Biochemist: The target is aspartate racemase from an unclassified Lacinutrix.

Target sequence: MQNKLVILGLGVKSTLFYQKTLHDLYFKKYRSYSTCPFILKQINFNTINPYLPNGHDIIAPILKNTLENYNSSKINLLVPNITLHNILDTLDFKLNIIHPIKLLEKKTRNSVINKCVVFGTRHTKANSSIGKALQFSNIQIIGLNKDEVSFLDVLRQAVYNGTETLQDINKYNQLLKEYSEEYLVIIACSELSVINTNHTINIIDLARMQCEEAVLTV

Starting minibinder: MSEAEKFFETPEGKKILKKIAAEMMGEDEDFYKEDYMEANPGASEEDFEESQANDVRRLLKARIREAEKQ

Folding the sequences together gives this model.
Amino acid sequence: MQNKLVILGLGVKSTLFYQKTLHDLYFKKYRSYSTCPFILKQINFNTINPYLPNGHDIIAPILKNTLENYNSSKINLLVPNITLHNILDTLDFKLNIIHPIKLLEKKTRNSVINKCVVFGTRHTKANSSIGKALQFSNIQIIGLNKDEVSFLDVLRQAVYNGTETLQDINKYNQLLKEYSEEYLVIIACSELSVINTNHTINIIDLARMQCEEAVLTV
Amino acid sequence: MSEAEKFFETPEGKKILKKIAAEMMGEDEDFYKEDYMEANPGASEEDFEESQANDVRRLLKARIREAEKQ
């Protein structure tokens, strides 16, 4: 494999988490003093985040300009933001995006499991790219109740700000475990991946899955 | 417990659950195994396989109950 791995550095917690996860997975695979080789292209996330999810006309040119020097079929791109992929998909790049939705489709294709819950942002909807991928795989999304949606949305923002509490992290991981007893659980927000301690077959952590794919292709 | 659920308690059924778990893990199986061994020091490879099969059994329980209502 001759492709280089490039990380588009965005939010602080998610970008650090992806780098740490890549190194952890790479070390587990190769041991010794192995570290995952990659290039970090960090940008100021404040140029993008205020315009998510709907600010295509502002965000798209920034992405195109930022990634111009990496636009090669010999580059694998890892983007530590699930939502941004909707905009990335509208841009005609030569580089290979390690795409969380395509990985989800691959993971769930021909699945015998037909029900899931999605742990994402308040804006994660059935008609989103995630919802469409799951519907294509004949997986029914079971809705979280209003208090659970609010809790997850507040918690992911707290993680971004570094204000999350151990109590809320424990509550989150217990909720993950409880849902995973009956449903496939999909973690569709990188800040929620940061605090996830459940690494089992019945929990699909999109950020971790992106990192796993990156390590397998480096 | 339904007849389908009873089947998955047999040796034949458990073998099928292990196969399904392996297929679900796919190319990532070594990552799942390493995570399991880290959380469960001293566990055997058989312990890992049984753990994954049990996760599949739990997930299938909901599908079996749904099919039985139709």

All structures and outcomes here are computed predictions about the interface, not measurements.

Biochemist: Binder D35 forms salt bridges with target K28 and R208 and touches H199, while binder A62 rests on target E182. Is D35S + A62L expected to increase affinity?

Structural biologist: No, a decrease is expected, and the variant cannot be placed reliably. Serine gives up the charge pairing and leucine may crowd E182, so either could be responsible.

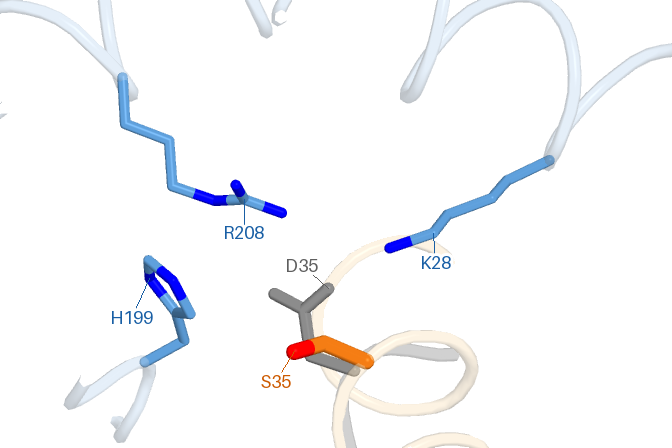
D35S laid onto the earlier pose near target K28, H199 and R208, with the old side chain gray, the new one orange and target residues blue. These views use one predicted model apiece and draw its polar contacts as dashes; the description keeps to bonds found in a majority of the models.

Biochemist: Binder D28 pairs with target K107 but lies against the like-charged E212. Binder F31 contacts target L25, E212, V215 and L216. Will the target be bound less tightly after D28N + F31Y?

Structural biologist: Yes, less tightly by prediction, with an uncertain pose. Losing the K107 salt bridge could hurt, as could adding a hydroxyl to a largely nonpolar patch.

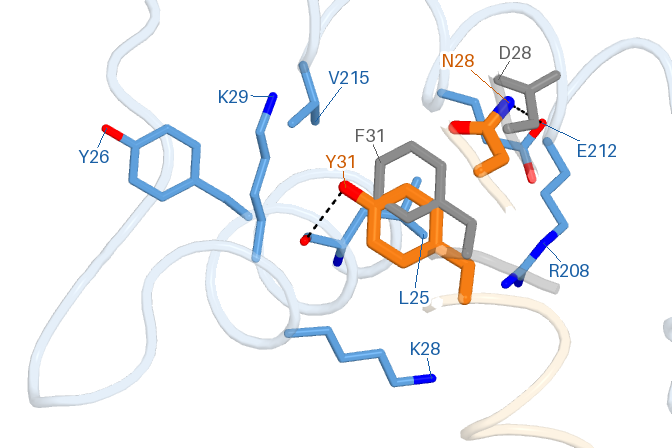
D28N + F31Y near target L25, K28, E212 and V215.

Biochemist: What does F31R + L60F do to affinity? It alters that same ring and binder L60, which lies against target V112 and I113.

Structural biologist: It lowers predicted affinity and leaves no dependable pose. Arginine brings charge among hydrophobic side chains, and phenylalanine may fit poorly at 60; their effects can't be separated.

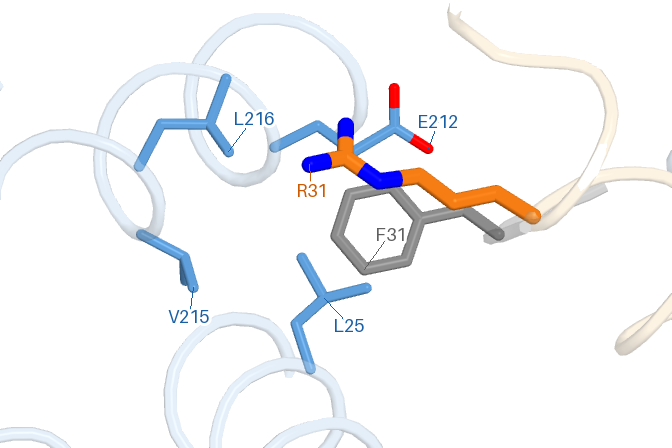
F31R near target L25, E212, V215 and L216.

Biochemist: Binder M25 touches target I201 and makes a backbone hydrogen bond to K107, and binder A62 meets target E182. What is the net effect of M25F + A62Q?

Structural biologist: A predicted net loss, with placement unresolved. Both side chains grow, so crowding is plausible at either site.

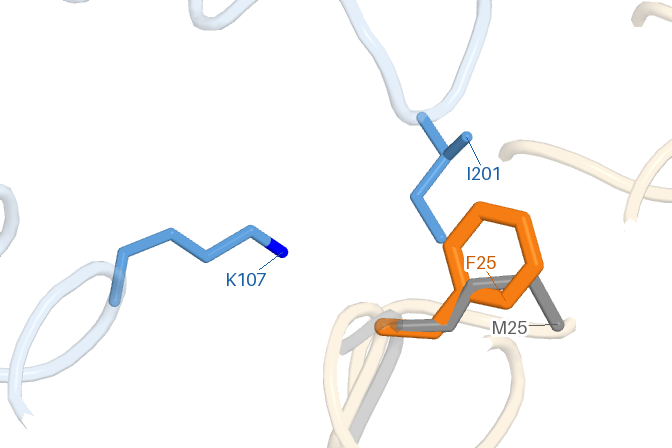
M25F near target K107 and I201.

Biochemist: Would swapping the incumbent for F31M, which changes only the ring on the target's L25 patch, improve our hit?

Structural biologist: No, a setback is predicted, without a trustworthy pose. Methionine is hydrophobic too, so the ring's shape and rigidity probably matter.

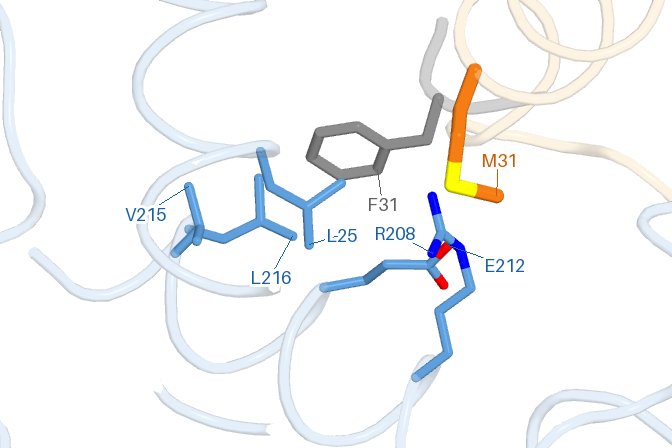
F31M near target L25, E212, V215 and L216.

Biochemist: Binder E34, in helix 3, touches target K28 and forms a salt bridge with target R31. Would E34A likely compromise the hold?

Structural biologist: Unlikely; the hold is predicted to tighten, making this the incumbent. Alanine keeps the K28 contact and loses the salt bridge. The contacts don't explain the gain, though alanine's preference for helices may help.

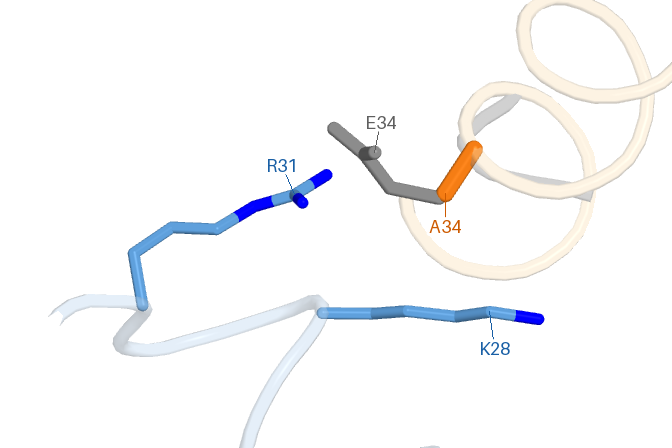
E34A near target K28 and R31.

Biochemist: With A34 in place, is F31L, on the target's L25, V215 and L216 patch, expected to increase affinity?

Structural biologist: No, a decrease is expected, and the pose becomes doubtful. Leucine presumably cannot reproduce the ring's broad, flat contact.

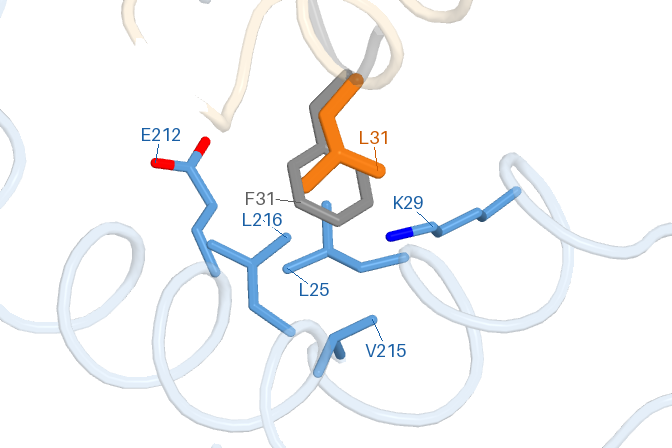
F31L near target L25, E212, V215 and L216.

Biochemist: Binder L60 contacts target V112 and I113, while binder R63 hydrogen-bonds to the target's V112 backbone and touches N114. Will binding be less tight after L60Q + R63S?

Structural biologist: Yes, the prediction is less tight, with no reliable placement. Glutamine makes a hydrophobic contact polar, and serine may be too short to reach the backbone; either could account for it.

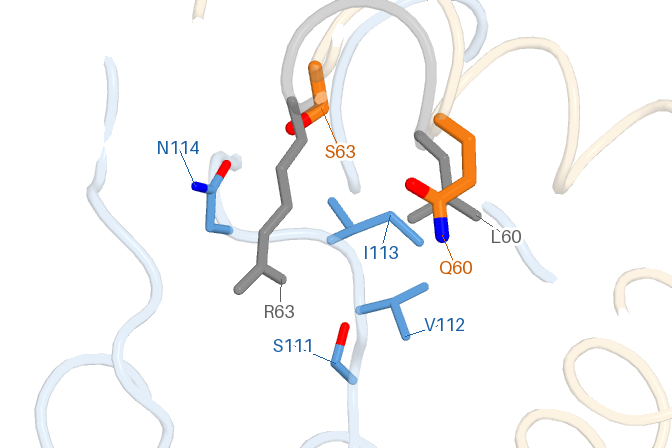
L60Q + R63S near target V112, I113 and N114.

Biochemist: What does F31G do to affinity, removing the side chain that meets target L25, V215 and L216?

Structural biologist: It lowers predicted affinity sharply, leaving the pose undetermined. Glycine probably uncovers the patch and loosens helix 3 as well.

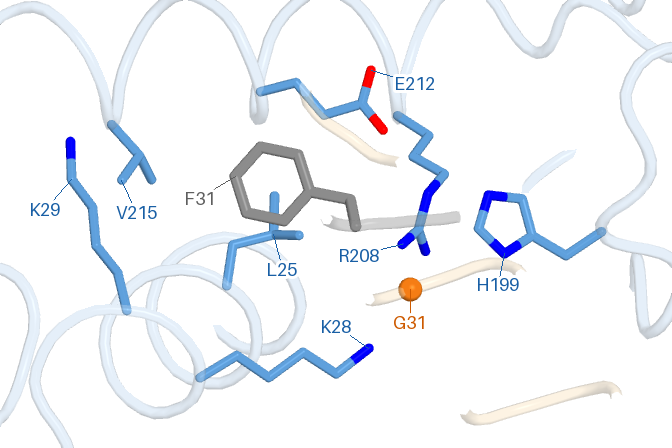
F31G near target L25, K28, E212 and V215.

Biochemist: What is the net effect of L60A alone, trimming the contact with target V112 and I113?

Structural biologist: A net loss is predicted, and the arrangement is uncertain. Leucine's bulk seems useful, against that loop or within the binder's own fold.

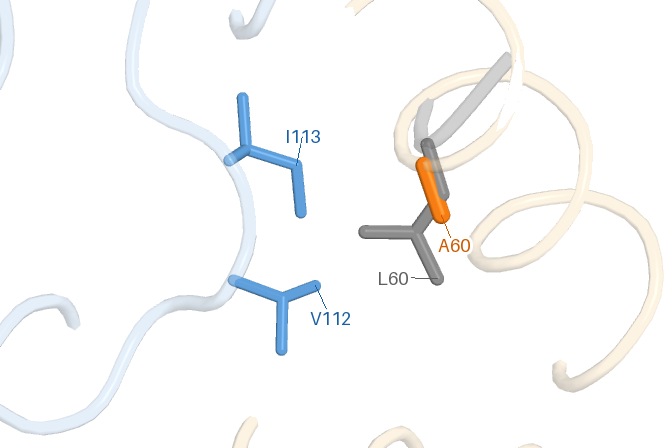
L60A near target V112 and I113.

Biochemist: Would F31I + L60I improve our hit, putting isoleucine on both the target's L25 patch and its V112 loop?

Structural biologist: No, it is a large predicted setback, with no credible pose. Both sites stay hydrophobic, so shape, or isoleucine's branching close to the helical backbone, may be the problem. Neither mutation is isolated.

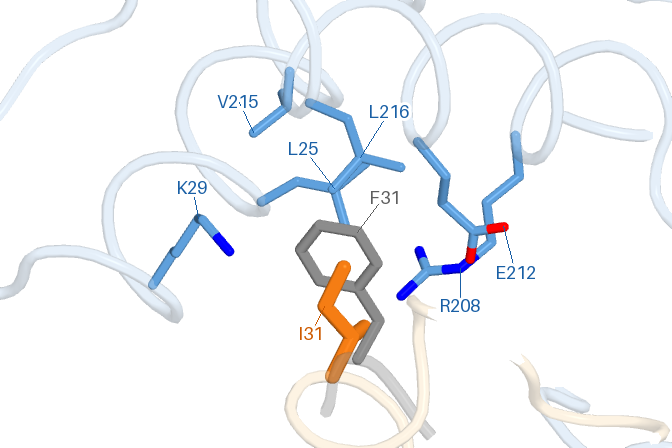
F31I near target L25, E212, V215 and L216.

Biochemist: Binder L59, in helix 4, nestles against target I113, E182, Y183 and N202. Would L59R likely compromise the hold?

Structural biologist: Yes, severely according to the prediction, and the binder has no clear placement. Despite the nearby E182, a long charged side chain probably fits badly against I113 and Y183.

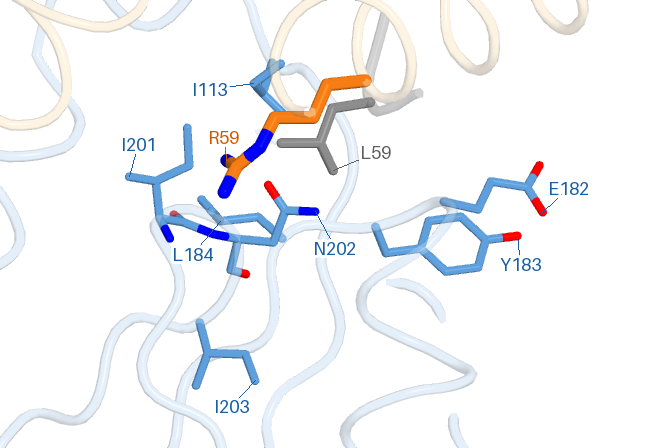
L59R laid onto the earlier pose near target I113, E182, Y183 and N202.

Biochemist: Binder R63 touches target N114 and hydrogen-bonds to the V112 backbone. Is R63Q expected to increase affinity?

Structural biologist: Yes, a large increase is expected, and it joins A34 in the incumbent. Glutamine hydrogen-bonds to the backbones of both V112 and N114. Its amide can donate and accept, which likely suits this loop. Elsewhere, binder D55 gains a backbone hydrogen bond with target N202, while binder Y32 loses its bond to target K107 and binder L60 slips off V112.

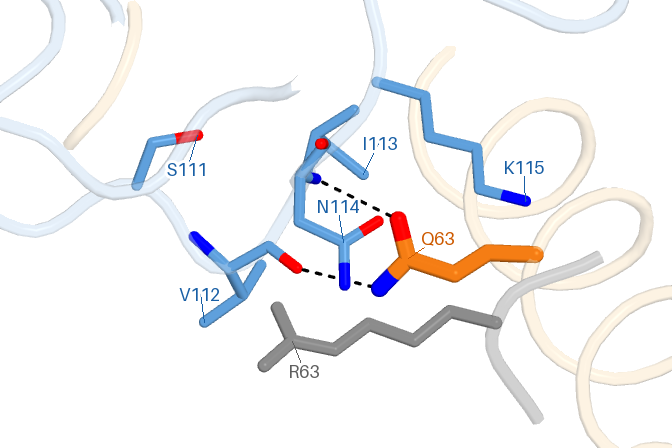
R63Q near target V112, I113 and N114.

Biochemist: Binder D30 has no steady target contact, while D55 touches target I201 and has that bond with N202. Will the target be bound less tightly after D30E + D55Y?

Structural biologist: No, more tightly by prediction, so both are carried forward. The longer E30 forms a salt bridge with target K29. Y55 lacks the hydrogen bond but spreads across target T200, I201 and N202. Binder M24 and Q63 also gain contact with target I113. Charge pairing and broader packing could each contribute.

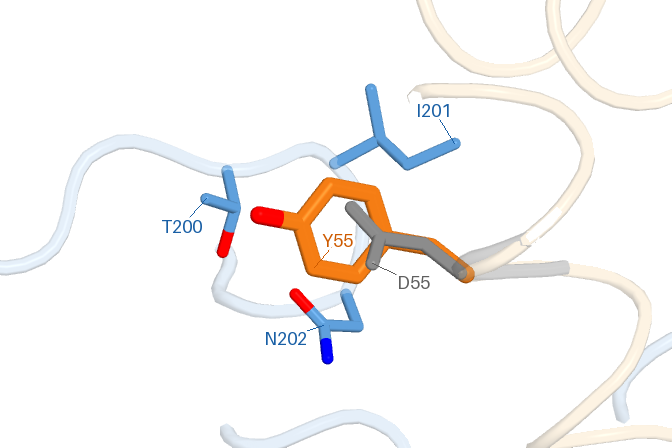
D55Y near target T200, I201 and N202.

Biochemist: Binder R58 forms a salt bridge with target E181 in the incumbent. What does R58A do to affinity?

Structural biologist: It lowers predicted affinity greatly. The modelled binder moves, putting A58 against target H56 and T90, which suggests the salt bridge helps anchor the earlier pose.

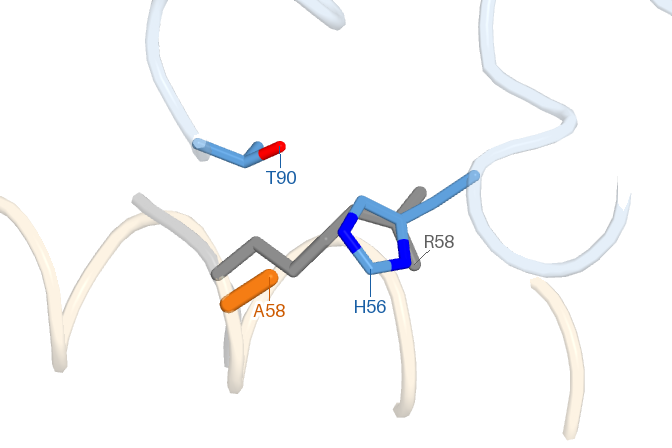
R58A near target H56 and T90, with the old binder laid onto the new pose.

Biochemist: Which design is best overall?

Structural biologist: D30E + E34A + D55Y + R63Q, with a confidently modelled interface and predicted binding far better than the start.

Final sequence: MSEAEKFFETPEGKKILKKIAAEMMGEDEEFYKADYMEANPGASEEDFEESQANYVRRLLKAQIREAEKQ

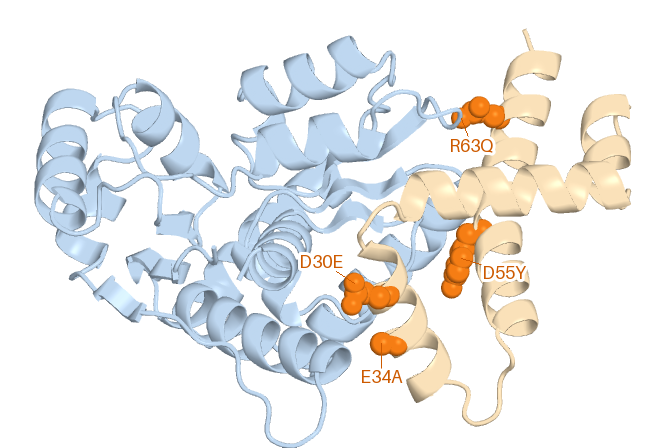
The final complex, with the target pale blue, the binder pale orange and side chains that differ from the start as orange spheres.

Biochemist: What does this target want from a binder?

Structural biologist: The predictions favor phenylalanine at binder position 31, on target L25, V215 and L216, and leucines at 59 and 60, beside target I113. They favor glutamine at 63 for the target's loop backbone, arginine at 58 for target E181, and alanine over glutamate at 34.

Glutamate at 30 and tyrosine at 55 are supported only as a pair. Binder D28 and D35 complement target K107, K28 and R208, though neither was changed alone. The predictions argue against replacing the ring at 31, even with another hydrophobic side chain, putting arginine at 59, shrinking 60, or removing the salt bridge at 58.